# Editing a minibinder against a bacterial RNA pseudouridylate synthase

Our target was a bacterial RNA pseudouridylate synthase: MINVLYEDNHVLCVEKPINIPVMEDDSHDMDLLTMCKEYLKEKYQKPGNVYCGLVHRLDRPVGGVMVFAKTSKAASRLSEAVRTHQLKKEYIAILDGIPIKKADTLEDYLSKDTRTNTVSVTDAKHGKKCHLSYEVIGQKSKQSLVHIVLGTGRSHQIRVQFASRKLPLIHDQRYNPHTTKGPIGLYAFRLTFPHPTLKTPIVVQATPSQSIWKEFEVNYDKL

We started from this 63-residue minibinder: SDADRIEGIAAELVRLAGQEDFAGMKKIINALSKDSQRKVKLELMKSDQDDMYALTAFNMILN

Predicted structure:
């Protein structure tokens, strides 16, 4: 059912499918956290409730690597690592356009309108600071493939930072004014985090399966 | 309204989580009905990815 990428006694790393929520919301659609609990219950033959801790998340349309805690102690330690920016979050994205700079760091202030669930770029007085770094790793026609290292984790951050520069992600139904239907051009392909007990870095990687990614012939091991 | 009550509880839990006052959080959470706990959880889900610490602490206390 779920794609398990790494598991030990403390953590469960999975590939989040596109277009599902990470946990139950008002839609009541099947969510990844519930799927992880069902996996652990079946695997370990647990008669009662199983613990699975959500410590970070991806937007609903976005797929890729996530880590869950299997114990409350691991959840506490991973949550602290998230809060203090100790996770390295790496994405690939397909931009509707080609950046002038082949590598850059993008810094912005973002605000979220919770009424419309829409994020926009603003100033330091009205928004929260965010940053990411990117490098162009492929180009075809009028689209580019970028490798992104995320510096902060604000809502819709990657989507908005590129859209505000007129380089929206392909198939982004909220921030791309010329979008068509399809899987969003954003994928969380690698996550590095400190193991909650051993403190050594754990690197977990996955590759996206949708046809939009295959057109670029990406060598993920060289990123 | 009930929505205002839930929003207020969620805001207080965020404040307490920021102070690492988990005992204070536990007192509030344990006083809530199961239905109110669910509604507060949904309200906490509105936070940024980096700011999920209150939601994570909430879930740990419920276990």
């Amino acid at each position: 059912m779920i794609n398990v990428l790494y598991e030990d006694n403390h953590v469960l790393c999975v590939e989040k499918p596109i277009n599902i929520p990470v946990m139950e919301d008002d839609s009541h659609d099947m969510d990844l956290l519930t799927m992880c609990k069902e996996y652990l219950k079946e695997k370990y033959q647990k008669p009662g409730n199983v613990y699975c801790g959500l410590v970070h998340r991806l937007d609903r349309p976005v797929g890729g690597v996530m880590v869950f805690a299997k114990t409350s102690k691991a959840a506490s330690r991973l949550s602290e690592a998230v809060r203090t920016h100790q996770l390295k979050k790496e994405y690939i994205a397909i931009l509707d356009g080609i950046p002038i700079k082949k590598a850059d760091t993008l810094e912005d202030y973002l605000s979220k309108d919770t009424r419309t669930n829409t994020v926009s770029v603003t100033d330091a007085k009205h928004g929260k600071k965010c940053h990411l770094s990117y490098e162009v790793i492929g180009q075809k026609s009028k689209q580019s493939l970028v490798h992104i290292v995320l510096g902060t984790g604000r809502s819709h951050q990657i989507r908005v930072q590129f859209a505000s520069r007129k380089l929206p992600l392909i198939h982004d139904q909220r921030y791309n004014p010329h979008t068509t239907k399809g899987p969003i051009g954003l994928y969380a392909f690698r996550l590095t985090f400190p193991h909650p007990t051993l403190k050594t870095p754990i690197v977990v990687q996955a590759t996206p399966s949708q046809s939009i990614w295959k057109e670029f012939e990406v060598n993920y091991d060289k990123l | 309204s009930d929505a205002d009550r839930i929003e207020g509880i969620a805001a207080e839990l965020v404040r307490l989580a920021g102070q690492e006052d988990f005992a204070g959080m536990k007192k509030i959470i344990n006083a809530l009905s199961k239905d109110s706990q669910r509604k507060v959880k949904l309200e906490l889900m509105k936070s940024d990815q980096d700011d999920m610490y209150a939601l994570t602490a909430f879930n740990m206390i419920l276990n």

Nothing was measured at the bench; every structure and every effect on binding was predicted by a model.

## Round 1: D48Y

Modeling suggested that, upon D48Y, the binder retained its affinity for the target. In a binder loop, Asp48 had formed salt bridges with target Lys128 and Arg154 and hydrogen bonds with Ser155. Tyrosine found no lasting partner, but the binder shifted, and its Lys41 paired with target Glu24. Such new contacts may have offset the loss. We kept the starting design.

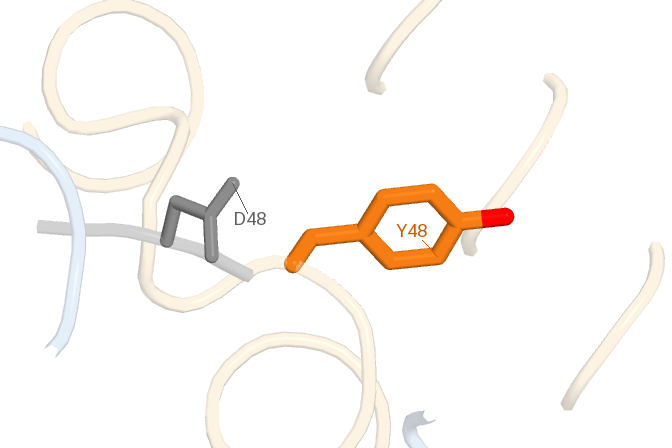
D48Y, with the old binder laid onto the new pose, the old side chain gray and the new one orange; target residues, blue in other close-ups, are too distant to draw. Here and below, any dashes link polar atoms that lie close in one sampled model; the text follows the consensus of the predictions, so the two can differ.

## Round 2: S47G

Scoring of S47G against the target placed it far above the running best in predicted binding. The backbone at this loop position traded a hydrogen bond to target Arg57 for one to Ser155. Binder Arg38 and Asp50 also gained salt bridges, to target Asp26 and Lys128 respectively. Glycine allows backbone angles that other residues resist, which probably let the loop settle better. We carried S47G forward.

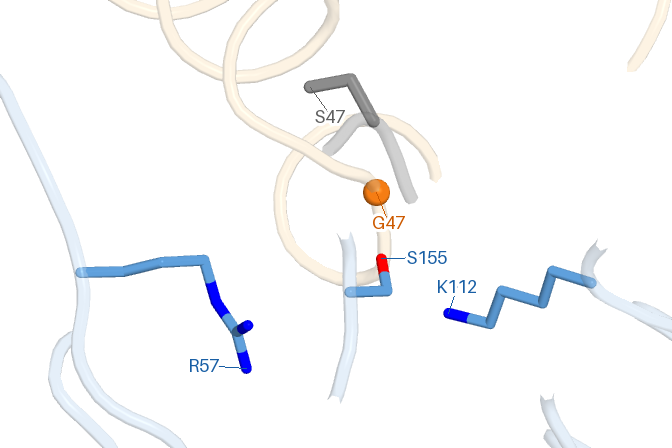
S47G with target Arg57, Lys112 and Ser155.

## Round 3: M45P

The predicted effect of M45P was that binding got much weaker. Met45, in the binder's third helix, had rested against target Val22 and Met23 and made a backbone hydrogen bond to Arg57. Proline kept only the Met23 contact, and binder Gly47 lost its bond to target Ser155. The rigid ring plausibly distorted the helix and the loop beyond it, and we dropped the edit.

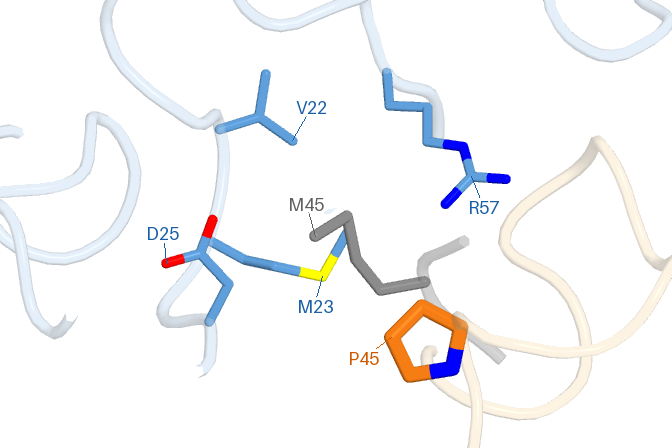
M45P with target Val22, Met23, Asp25 and Arg57.

## Round 4: M52G

M52G, when placed in the running best, shifted predicted binding sharply for the worse. From the binder's fourth helix, Met52 had nestled against target Leu54, His56 and Arg57. With glycine, the model could no longer place the binder reliably. Removing the side chain presumably emptied that site and may have loosened the helix too. Methionine stayed.

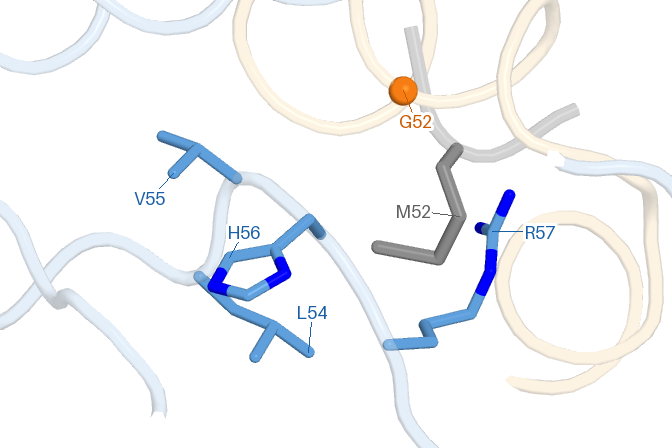
M52G with target Leu54, Val55, His56 and Arg57.

## Round 5: D50Y/M52Y

Had the binder taken on D50Y/M52Y, the expected result would have been a large loss of binding. Binder Asp50 had paired with target Lys128 and Arg154, while binder Met52 had lain against target Leu54, His56 and Arg57. No dependable pose emerged with the two tyrosines. Lost charge, crowding or both could have been responsible, and we kept neither edit.

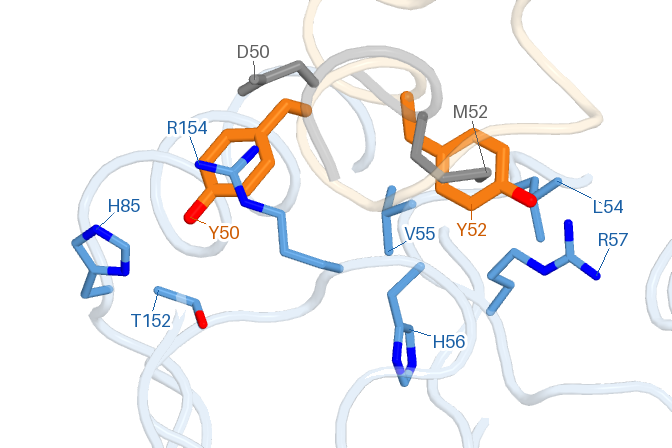
D50Y/M52Y with target residues including Leu54, His56, Arg57 and Arg154.

## Round 6: G47Q

Modeling suggested that, upon G47Q, the binder lost affinity for the target. Binder Gly47 had made a backbone hydrogen bond to target Ser155, whereas glutamine only grazed Ser155 and Arg57. The salt bridges gained in round 2 disappeared as well, supporting the idea that this loop benefited from glycine's freedom. We kept the glycine.

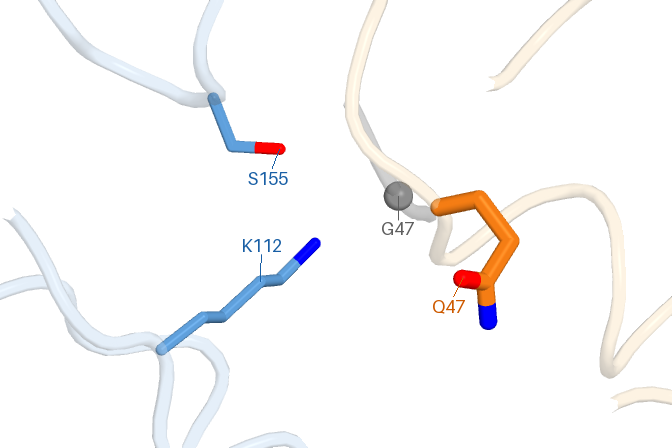
G47Q with target Lys112 and Ser155.

## Round 7: R38N

Scoring of R38N placed its predicted binding below that of the running best. Arg38, on the binder's third helix, had formed a salt bridge with target Asp26. The shorter, neutral asparagine held on to nothing, and no other contact changed, so the lost charge pair was the likely cause. Arginine stayed.

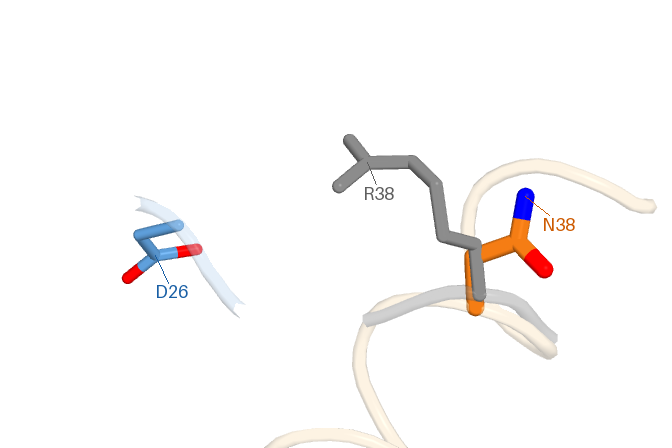
R38N with target Asp26.

## Round 8: D50N

The computed effect of D50N was weaker binding. Asparagine has nearly the shape of aspartate, so here we were mainly looking at charge. Binder Asp50's salt bridges to target Lys128 and Arg154 gave way to glancing contacts with Arg83 and Arg154. This basic patch apparently preferred an acid, and we retained the aspartate.

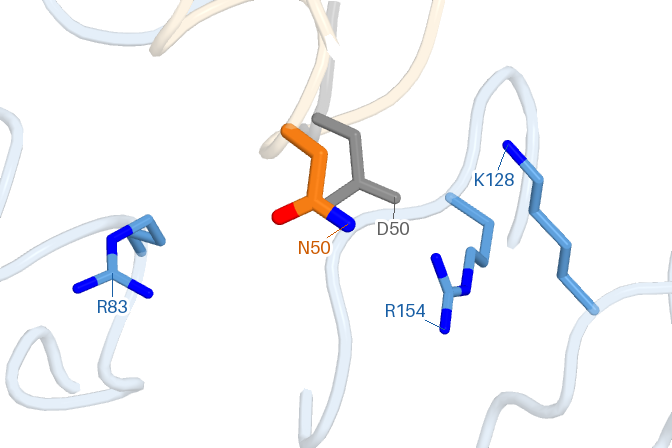
D50N with target Arg83, Lys128 and Arg154.

## Round 9: M45G/Q49E

M45G/Q49E, when placed in the running best, favorably shifted predicted binding. Binder Gly45 gave up methionine's packing but, unlike proline, preserved the backbone bond to target Arg57. In the binder's fourth helix, Glu49 kept glutamine's hydrogen bonds to target Gly153, adding one to His85 and a salt bridge to Arg154. Meanwhile, binder Lys46 replaced Arg38 as the partner of target Asp26.

Another acid at the basic patch was a tempting explanation, but neither edit was tried alone. We carried both forward.

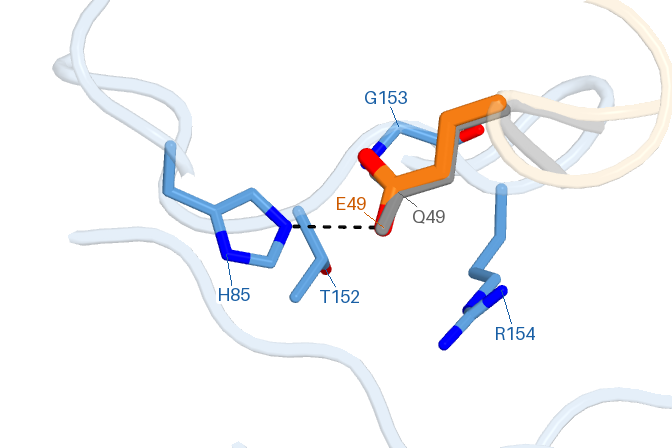
Q49E with target His85, Thr152, Gly153 and Arg154.

## Round 10: Y53Q

Had the binder taken on Y53Q, the predicted result would have been essentially no change in binding. Tyr53, on the binder's fourth helix, had leaned on target Ser79 and Arg83. Glutamine hydrogen-bonded to both and still lay against Arg83, so this polar surface seemed to accept either arrangement. We stayed with tyrosine.

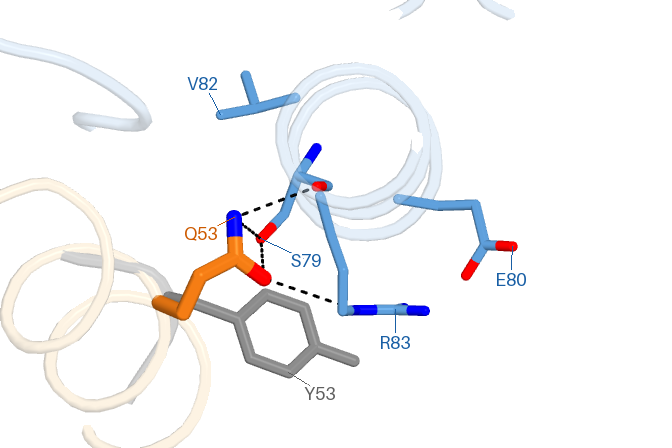
Y53Q with target Ser79, Glu80, Val82 and Arg83.

## Round 11: D48T/L55N

Modeling suggested that, upon D48T/L55N, the binder lost much of its affinity. Binder Asp48 had paired with target Lys128 and Arg154, and binder Leu55, in the fourth helix, had covered target Met23. Afterward, the pose was too uncertain to read. Since tyrosine had been tolerated at position 48, we might suspect the lost hydrophobic contact, but that was in an earlier design and L55N was never isolated. Both edits were dropped.

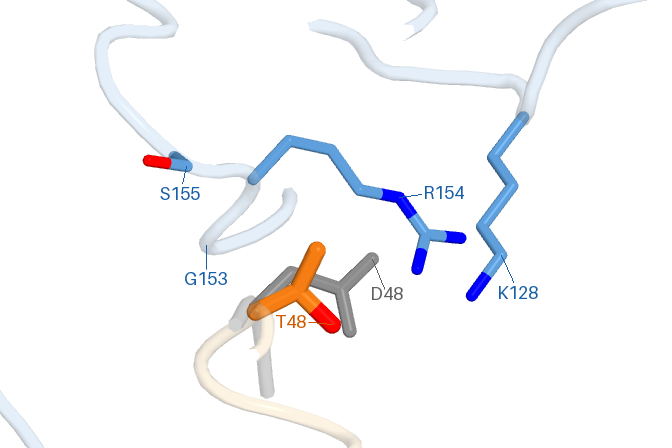
D48T with target Lys128, Gly153, Arg154 and Ser155.

## Round 12: M52F

Scoring of M52F put it far below the running best in predicted binding. Phenylalanine kept methionine's contacts with target Leu54, His56 and Arg57 and even added Val55. Yet binder Lys46 and Glu49 lost their salt bridges to target Asp26 and Arg154. Perhaps the stiff ring fitted only by nudging the rest of the binder out of place. We kept methionine.

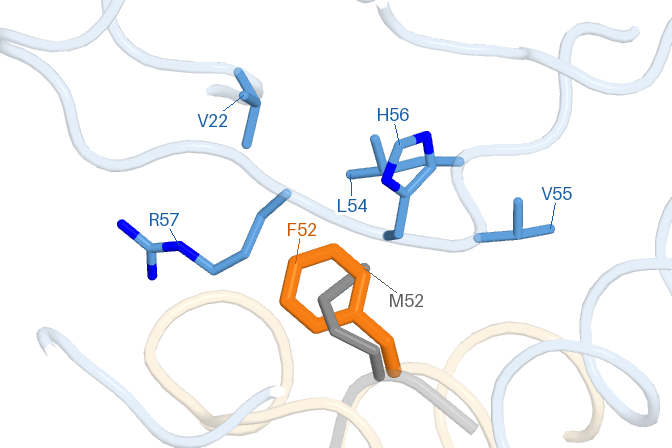
M52F with target Val22, Leu54, Val55, His56 and Arg57.

## Round 13: L42I

The expected effect of L42I was that binding got stronger. On the binder's third helix, Leu42 had touched target Glu24, and isoleucine reached Asp25 as well. Elsewhere, binder Arg38 gained a hydrogen bond to target His28, and binder Met60 and Asn63 met target Ala75 and Tyr51. Moving the side chain's branch point may have seated the whole binder better. L42I joined the running best.

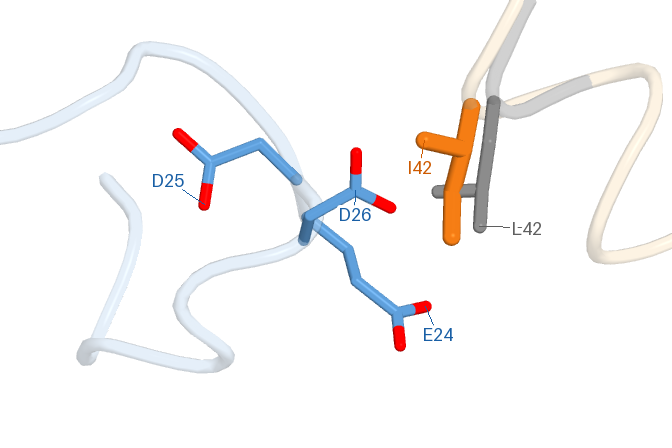
L42I with target Glu24, Asp25 and Asp26.

## Round 14: D51S

D51S, when placed in the running best, left predicted binding about where it was. By now Asp51, in the binder's fourth helix, had no regular target partner, and serine found none either. Binder Met60 slipped off target Ala75 at no evident cost. The running best stood.

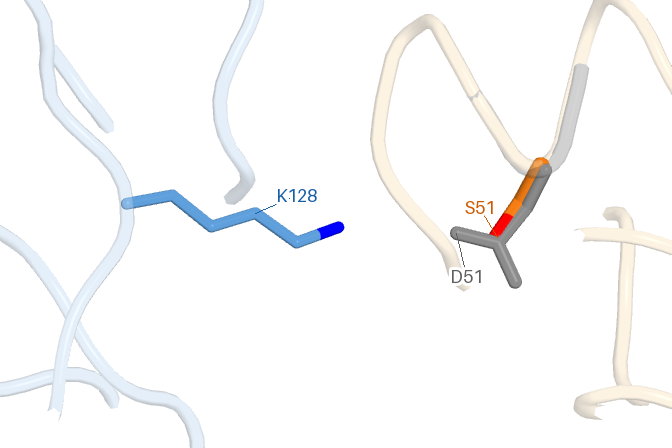
D51S with target Lys128.

## Round 15: E20K/M60L

When the binder took on E20K/M60L, the modeled result was an improvement in binding. Glu20, in a binder loop, had sat near the like-charged target Glu80. Lysine turned that repulsion into a salt bridge, although it came close to the positive target Arg83. On the binder's fourth helix, Leu60 touched target Ser72 and Ser76, where methionine had touched Ala75 and Ser76. Binder Tyr53 also gained a hydrogen bond to target Glu80.

The charge reversal made chemical sense, but its share could not be separated from leucine's. Both edits went forward.

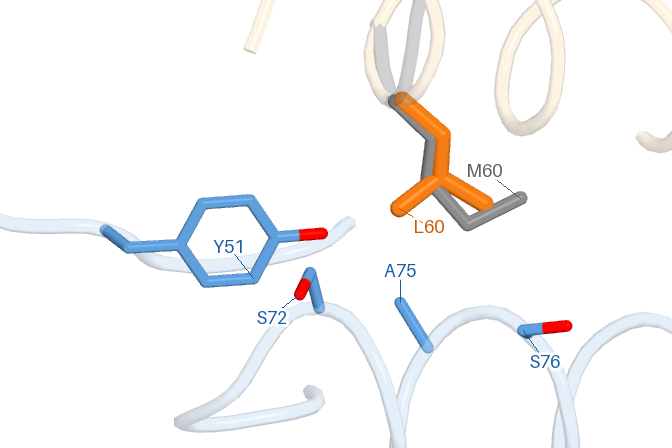
M60L with target Tyr51, Ser72, Ala75 and Ser76.

## Round 16: E49D/M52I

Modeling suggested that, upon E49D/M52I, the binder retained its affinity. The shorter binder Asp49 lost target His85 and Arg154, but held on to Gly153 and found a salt bridge with Lys89. Binder Ile52 kept target His56 and Arg57 while exchanging Leu54 for Val55. Both edits preserved the general chemistry, which may explain the tie, though opposing effects could have canceled. We adopted neither.

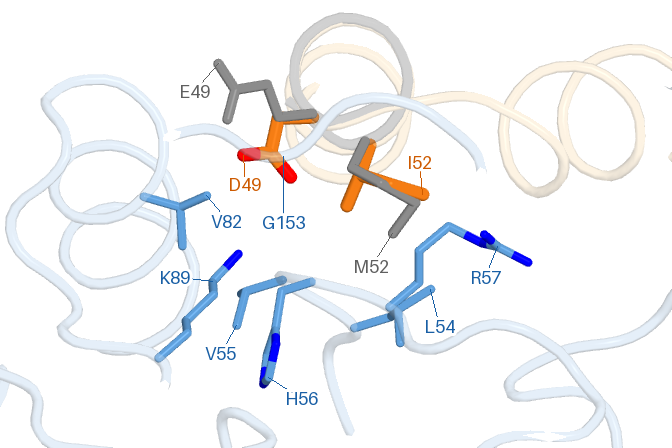
E49D/M52I with target residues including Val55, His56, Arg57, Lys89 and Gly153.

## Round 17: I42R/E49Y

Scoring of I42R/E49Y placed it below the running best in predicted binding. Binder Arg42 formed salt bridges with target Glu24 and Asp26, where isoleucine had offered only packing, but binder Arg38 lost its hold on target Glu24 and His28. Binder Tyr49 hydrogen-bonded to target Arg154, giving up the salt bridge there and the hydrogen bonds to His85 and Gly153. Competition between the binder's arginines or the missing acid could have hurt. We set both edits aside.

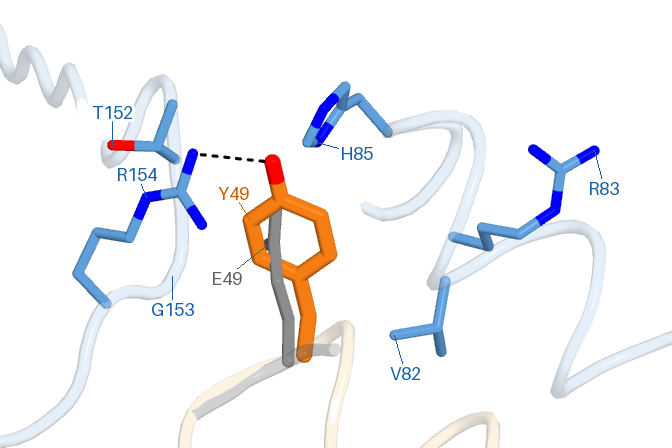
E49Y with target residues including His85, Gly153 and Arg154.

## Round 18: A31S/K34P

The predicted effect of A31S/K34P was that binding got neither stronger nor weaker. These positions, in the binder's second and third helices, made no persistent target contact before or after, which probably explains why even proline was tolerated. Binder Arg38 lost its hydrogen bond to target His28 without apparent penalty. We left the running best unchanged.

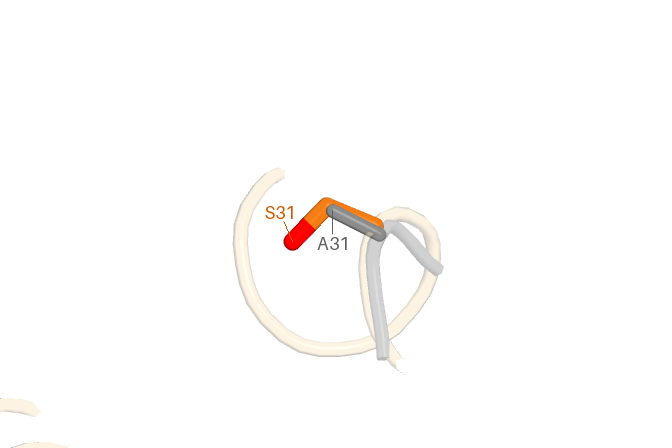
A31S, with no target residue near enough to draw.

## What this target wanted from a binder

The best design overall carried E20K/L42I/M45G/S47G/Q49E/M60L and ranked far above the start in predicted binding, with a confidently modeled interface: SDADRIEGIAAELVRLAGQKDFAGMKKIINALSKDSQRKVKIELGKGDEDDMYALTAFNLILN

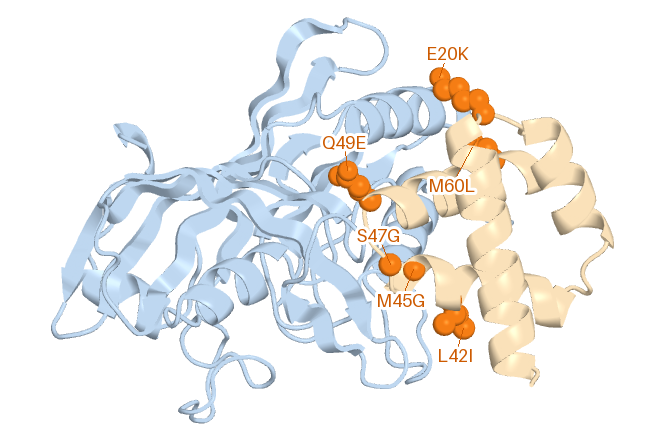
The whole final complex, with the target pale blue, the binder pale orange and side chains that differ from the start as orange spheres.

So what should we take away? The predictions favored a nonaromatic hydrophobic side chain at binder position 52, against target Leu54 through Arg57: methionine, or possibly isoleucine. They favored acids at binder positions 49 and 50, facing the basic patch around target Lys128 and Arg154, and glycine at position 47 in the adjoining loop. Opposite the target's acidic Glu24 to Asp26, they favored arginine at 38 and isoleucine at 42.

Binder Lys20, Gly45 and Leu60 belonged to the best design too, although, like Glu49, they arrived in paired edits. Binder Leu55, against target Met23, seemed worth preserving, while positions 31, 34, 51 and 53 tolerated the substitutions tried.

The predictions argued against glycine or an aromatic ring at 52, proline at 45, glutamine at 47, and removing the charge at 38 or 50. They also warned against judging an edit by its own contacts, because a local gain sometimes came with losses across the interface.